The target was a nitroreductase family deazaflavin-dependent oxidoreductase from Chloroflexota.

Target sequence: MVSKLKMNTKTQTDFKIPEPPRGIKAILWRLPIWLYRLKLGWLVGQRMLLLTHIGRKSGEPRRAVLEVIHYDPETKTPYVASGFGEKSQWYRNISQNKDVTIQLGSQRFEATAVRLSTEDAEKIFQVYHQKHPNAIKNLSKMIGYEVGEDEESLTQFMRSIPVVAFQPQG

Starting minibinder sequence: EEELKKILEIFFQYMKFFFAYLDVYSDDDDDELEEAMEITEAALLAFAYYLDNGDYEAALKVFEEYVEKLKR

Predicted complex (target, then binder):
Amino acid sequence: MVSKLKMNTKTQTDFKIPEPPRGIKAILWRLPIWLYRLKLGWLVGQRMLLLTHIGRKSGEPRRAVLEVIHYDPETKTPYVASGFGEKSQWYRNISQNKDVTIQLGSQRFEATAVRLSTEDAEKIFQVYHQKHPNAIKNLSKMIGYEVGEDEESLTQFMRSIPVVAFQPQG
Amino acid sequence: EEELKKILEIFFQYMKFFFAYLDVYSDDDDDELEEAMEITEAALLAFAYYLDNGDYEAALKVFEEYVEKLKR
Repeated sequence: MVSKLKMNTKTQTDFKIPEPPRGIKAILWRLPIWLYRLKLGWLVGQRMLLLTHIGRKSGEPRRAVLEVIHYDPETKTPYVASGFGEKSQWYRNISQNKDVTIQLGSQRFEATAVRLSTEDAEKIFQVYHQKHPNAIKNLSKMIGYEVGEDEESLTQFMRSIPVVAFQPQG
Repeated sequence: EEELKKILEIFFQYMKFFFAYLDVYSDDDDDELEEAMEITEAALLAFAYYLDNGDYEAALKVFEEYVEKLKR
């Protein structure tokens, strides 16, 4: 059963973004997580990627873990979505500095972040939707969009979410 | 089996949403959010790995430990 954890303090999580909780005591967690990160390349599958992007204010590297919604094996290019669009710091940072580092599976490479057109983004989402029919519905609820069951409502949603390709520079 | 997998997929979506939420509020100089994001990052990677390999018991344990760490 998905208990109270599924129904956390953000059951009303539309664009009313509450303050994150404080008080994370990560010392013991960090030891197991640290050991896991030693095998990061082997344990990072194809479903998630680790983005290293440059903070636009600090100039310091920052990390984001993003779901790969599509991967083109011919160009070795992963694609991700920005569910909060321009509000996301990683998305704003790559808009200012497109040169990033990607960890995907056992590979680590430098990449250029490229935003897709609305039309191309929709094509990516259509393929993703066929593979994960509930994922788009869940995403839309979490970010506060109301998406009906009809194809027009779904297409409108797919066209509203930015998609970024991380094109390998090698 | 299949029910557990469906529940774990919901947990996965929740963790992804929460990371994205923290990212929206993050700032280059906010240590407190950065630590929560690091915890969530590590949990997401481990959870996705176990979920994709069908080790649902391990994936559930990752989520339980993740939630415990966030309560603090």

All structures and effects on binding were computed rather than measured.

## Design 1

The D28E/F63Y/K69E variant was built from the starting binder and was predicted to bind neither more strongly nor more weakly. Binder loop residue 28 lost its salt bridge with target Arg62. On binder helix 3, residue 69 let go of target Trp29, while residue 63 had no lasting contact before or after. The starting binder remained the current lead.

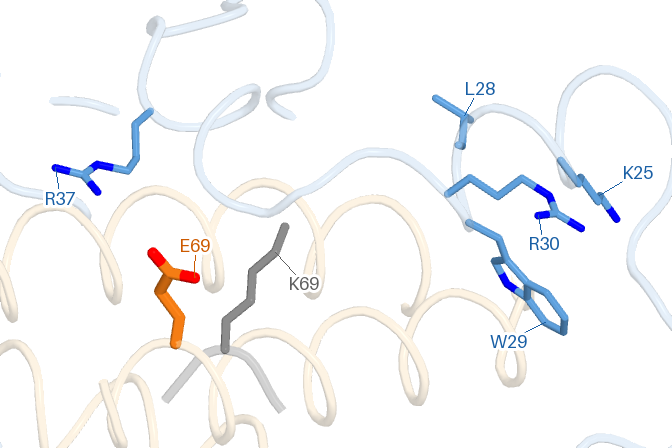
K69E near target Trp29, Arg30 and Arg37, with the old side chain gray, the new one orange and target residues blue. Here and below, any dashes link polar atoms that lie close in one sampled model; the text goes by what most predictions agree on, which may be fewer bonds.

## Design 2

When A46I and E64Q were modeled, the stability of the complex was essentially unaffected. On binder helix 2, Ile46 rested against target Tyr36 as alanine had, but without the backbone hydrogen bond. Binder position 64, on helix 3, engaged the target in neither form.

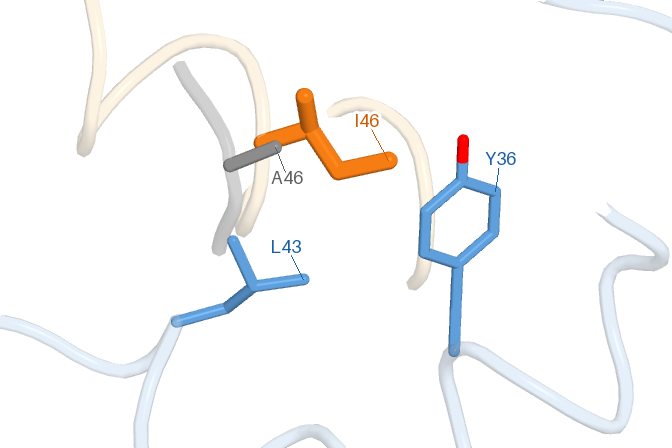
A46I beside target Tyr36 and Leu43.

## Design 3

A20I with Y21L was flagged for a predicted affinity loss. On binder helix 1, Ile20 still met target Phe84, but Leu21 lost the tyrosine's faint contact with that ring. The binder shifted, and its Leu44 left target Met48 and Val65. A branched side chain may have fitted poorly where alanine had sat.

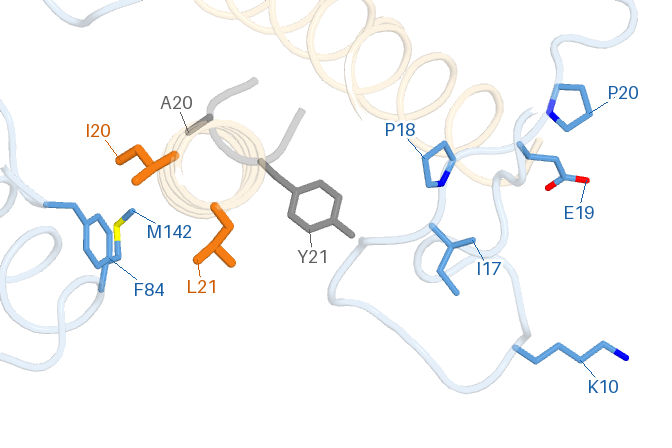
A20I and Y21L with target Pro18, Pro20, Phe84 and Met142.

## Design 4

Variant D28L/E41Q showed a loss in computed affinity relative to the current lead. The binder's loop gave up its salt bridge to target Arg62. On helix 2, Gln41 kept contact with target Val65 but lost Leu50 and the salt bridges to Arg37 and Arg63. Removing two charges facing arginines plausibly cost binding in this pose.

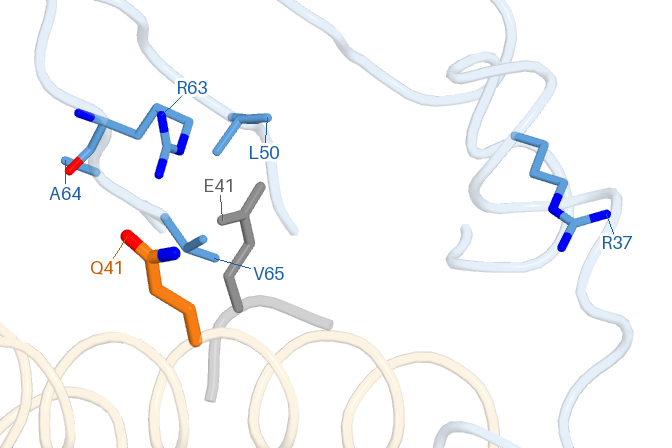
E41Q among target Arg37, Leu50, Arg63 and Val65.

## Design 5

For the F12L/Y21I/L45A variant, the interface was predicted to bind worse. On binder helix 1, Leu12 kept target Arg47 but lost Met48, while Ile21 settled against Phe84. On helix 2, Ala45 only grazed the surface, where leucine had covered target Val44 and Val65. Reduced hydrophobic packing was a likely cause.

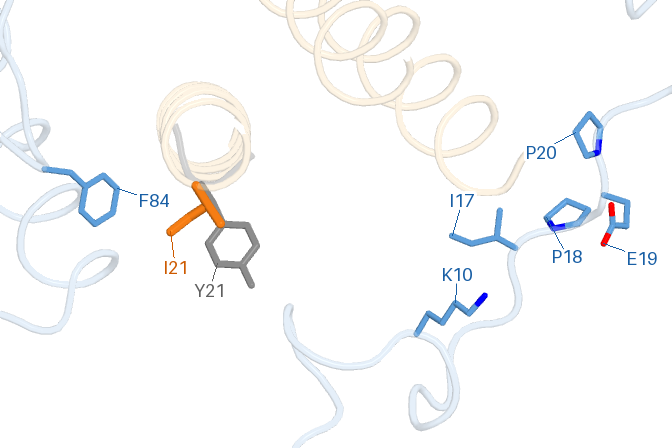
Y21I with target Pro18, Pro20 and Phe84.

## Design 6

The F19N variant was predicted to be a better binder than the current lead. On binder helix 1, Phe19 had leaned on target Ala64, whereas Asn19 hydrogen-bonded to the backbone of target Val65. An amide can satisfy a strand's exposed backbone, which may have outweighed losing the contact of binder Gln13 with target Met142 and the salt bridge of binder Asp52 with target Arg47. This design became the current lead.

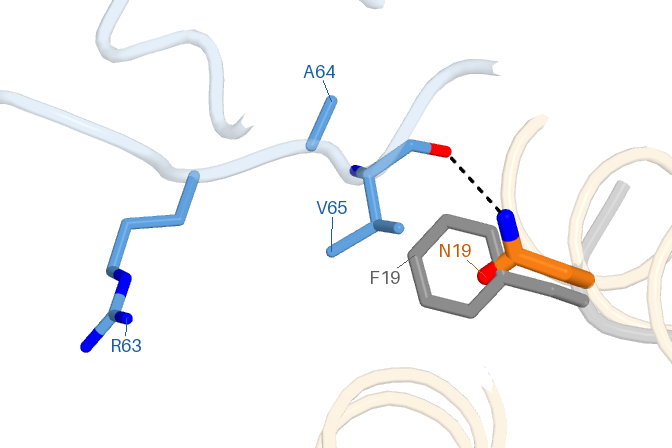
F19N alongside target Arg63, Ala64 and Val65.

## Design 7

Built from the new lead, the F17I/D23Q/L45M variant was predicted to be a far weaker binder. On binder helix 1, Ile17 kept target Met142 but lost Phe84 and Ile143, and Gln23 reached toward target Trp90. On helix 2, Met45 added target Tyr36 and Met48. However, the binder moved, and its Val24, Leu44 and Ala48 each lost a contact. No single substitution could be blamed.

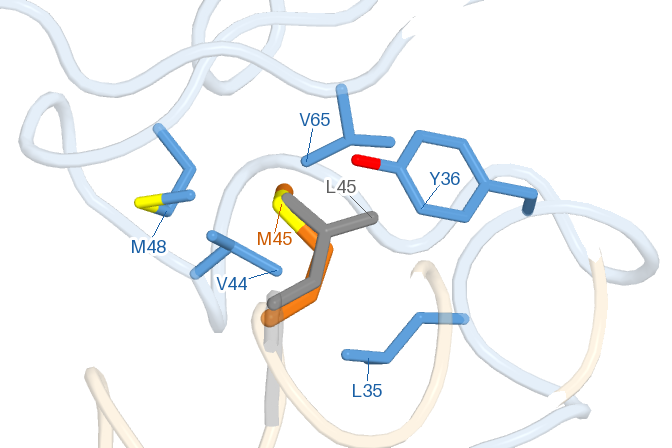
L45M among target Tyr36, Val44, Met48 and Val65.

## Design 8

When E9Q was modeled, the complex was about as stable as with the current lead. The salt bridge from binder helix 1 to target Arg47 dwindled to a glancing contact, suggesting that this charge pair contributed little.

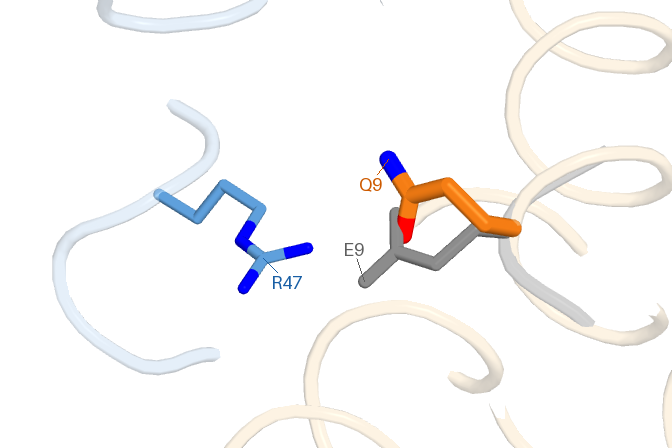
E9Q beside target Arg47, with the old binder overlaid on the new pose.

## Design 9

A20W drew a flag for a predicted drop in affinity. On binder helix 1, alanine had touched only target Phe84, while tryptophan also reached Gly83 and Leu139. The pose shifted, and binder Leu44 parted from target Val65. The large ring probably kept the helices from seating as before.

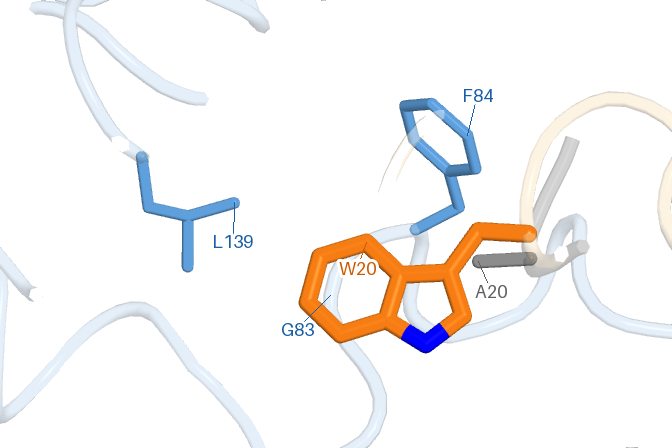
A20W against target Gly83, Phe84 and Leu139.

## Design 10

Variant D23E/E41S showed a large loss in predicted affinity. On binder helix 1, Asp23 had held the backbone of target Gln89. The longer Glu23 bonded to target Ser88 and Trp90, holding Gln89 through its own backbone instead. On helix 2, residue 41 still touched target Val65. The binder adopted a different pose, so the added bonds may have come at the expense of overall fit.

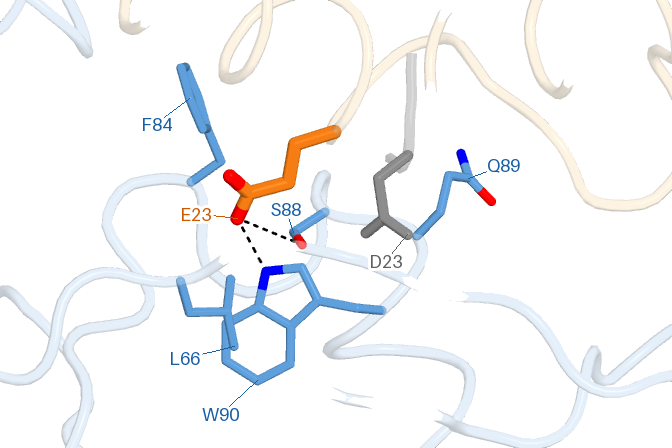
D23E near target Ser88, Gln89 and Trp90.

## Design 11

For A20M/D28N/L45I, the modeled interface bound worse. Binder Met20, like tryptophan before it, spread onto target Gly83 and Leu139, and binder Ile45 added target Leu40. In the binder's loop, Asn28 lost all of the aspartate's contacts with target Lys57, Ser58 and Arg62. Crowding at position 20 and the missing charge were both plausible causes.

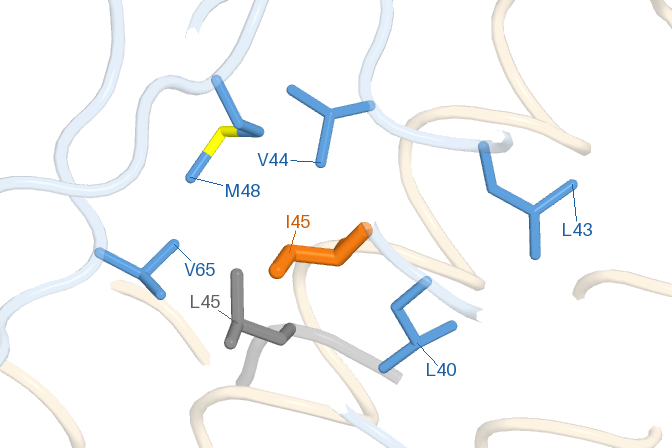
L45I among target Leu40, Val44 and Val65.

## Design 12

The D28E/E41Q variant was predicted to bind better than the current lead. Binder Glu28 traded the salt bridge with target Arg62 for packing against Gly55 and Arg62 and an extra hydrogen bond to the Ser58 backbone. Binder Gln41 stayed on target Val65 and bonded to the Arg63 backbone. Unlike in design 4, Glu41 had no salt bridges to lose, which may have made the amide affordable. Both substitutions were carried forward.

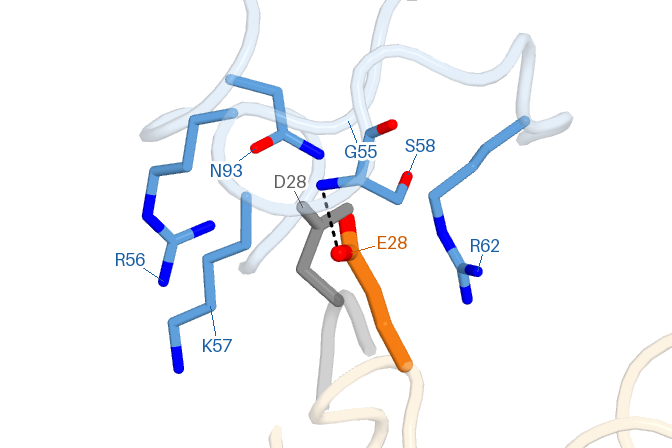
D28E near target Gly55, Lys57, Ser58 and Arg62, with the old binder overlaid on the new pose.

## Design 13

The F17Y/E28D/K69E variant, built from that lead, was the stronger binder in the prediction. The restored binder Asp28 hydrogen-bonded to the backbone of target Arg56, Lys57 and Ser58 and regained the Arg62 salt bridge, while binder Asp27 paired with target Lys57. Binder Tyr17 stayed on target Met142, and residue 69 left target Tyr36. The short carboxylate seemed to nest well in the target's loop, though its effect was not isolated. This design became the current lead.

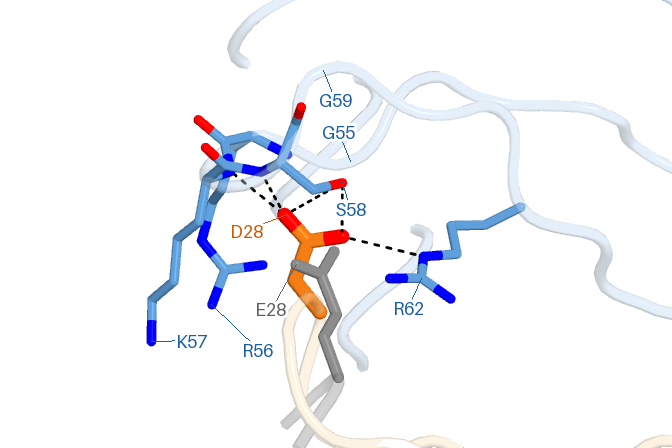
E28D at target Arg56, Lys57, Ser58 and Arg62, with the old binder overlaid on the new pose.

## Design 14

When A42V and R72W were modeled, the complex was destabilized. On binder helix 2, Val42 added target Arg37 to alanine's contact with Tyr36. The binder's terminal residue 72 had no lasting contact in either form. The contacts did not explain the loss.

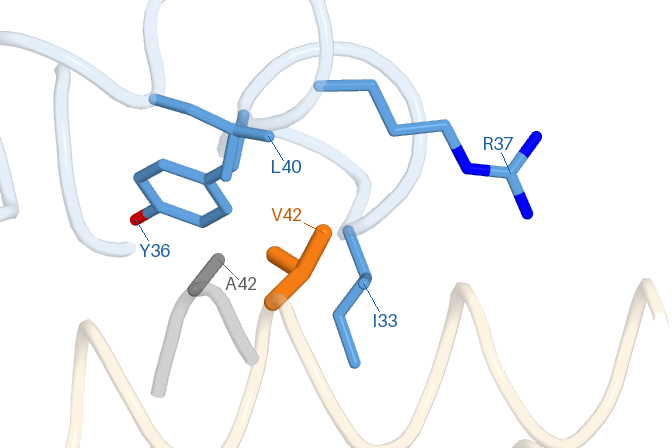
A42V beside target Ile33, Tyr36 and Arg37.

## Design 15

A42V with L70E was flagged for an expected affinity loss. Binder Val42 moved from target Tyr36 to Arg37 and Leu40, while position 70 on helix 3 stayed out of the interface. A second loss with Val42 hinted at limited room there, although replacing Leu70 with a charge could also have disturbed the binder's fold.

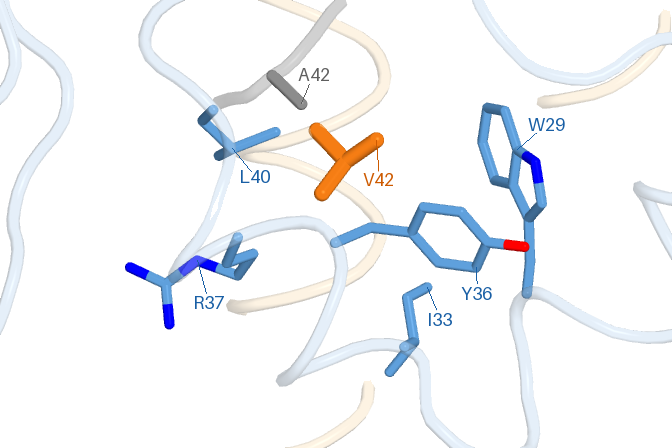
A42V with target Tyr36, Arg37 and Leu40.

## Design 16

Variant Q13Y showed essentially no change in computed affinity. On binder helix 1, Tyr13 kept target Asn138 and added both packing against Met142 and a hydrogen bond to its backbone. The extra contacts brought no evident benefit, and the current lead was retained.

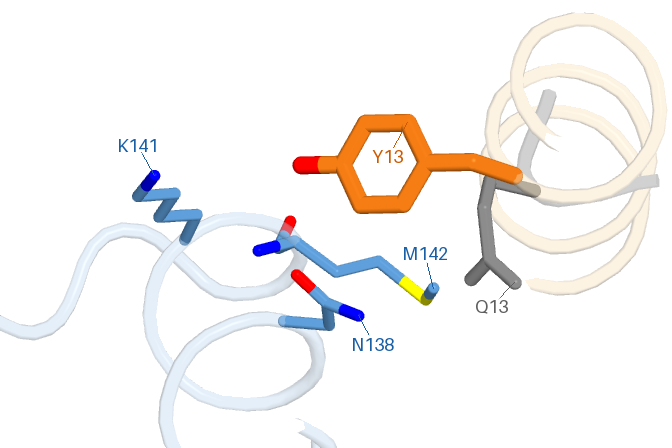
Q13Y near target Asn138, Lys141 and Met142.

## Design 17

For the L44W/E65V variant, the interface was predicted to bind far worse. On binder helix 2, Trp44 extended beyond leucine's partners, target Met48 and Val65, to Leu66 and Glu67. On helix 3, binder residue 65 lost target Pro32 and only brushed Ile33. The pose shifted, perhaps because tryptophan was too bulky against the target's strands, but neither substitution was tested alone.

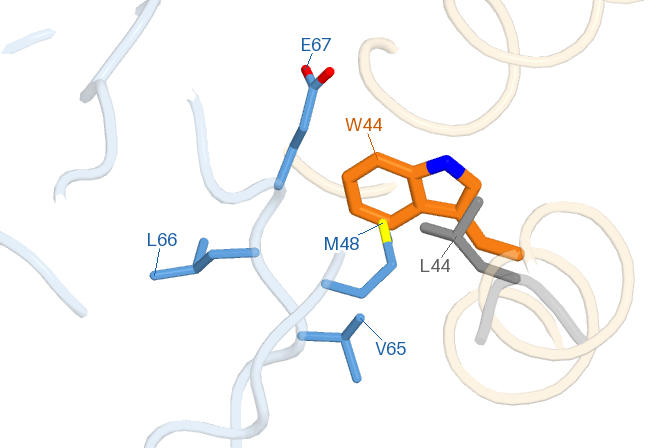
L44W against target Met48, Val65, Leu66 and Glu67.

## Final design and lessons

The best overall was design 13, which differed from the start by F17Y, F19N, E41Q and K69E and was predicted to bind far better.

Final sequence: EEELKKILEIFFQYMKYFNAYLDVYSDDDDDELEEAMEITQAALLAFAYYLDNGDYEAALKVFEEYVEELKR

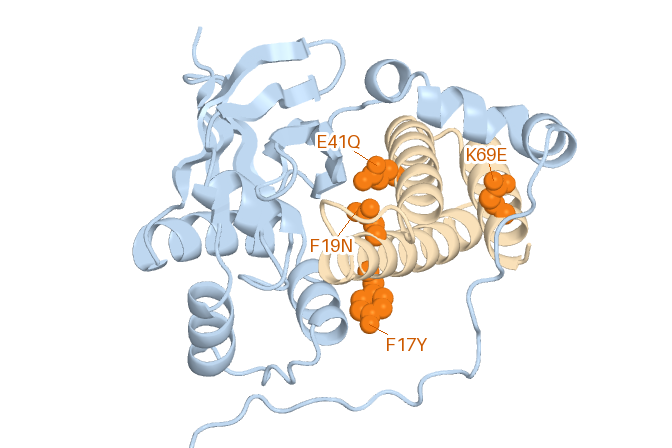
The final complex, with the target pale blue, the binder pale orange and the side chains changed from the start as orange spheres.

The predictions favored compact polar side chains that bonded to the target's backbone. The clearest case was binder Asn19 at target Val65. Binder Gln41 at target Arg63 and Asp28 in the target's Gly55–Ser58 loop fitted the same theme, though both improved the design only alongside other substitutions. Asp23 was best left in place at target Gln89, since both designs that lengthened it fared far worse.

The favored packing came from binder Phe12 on target Arg47 and Met48, an aromatic residue at 17 on target Met142, and leucines at 44 and 45 over target Val44, Met48 and Val65. Alanine was preferred at binder position 20, facing target Phe84, and at 42, facing target Tyr36. Of these positions, only 20 was tested alone.

The predictions argued against added bulk at binder positions 20, 42 and 44, and against neutral residues at 28. The charge on Glu9 and extra contacts at position 13 mattered little. Touching more of the target was often no help when it unseated the contacts already there.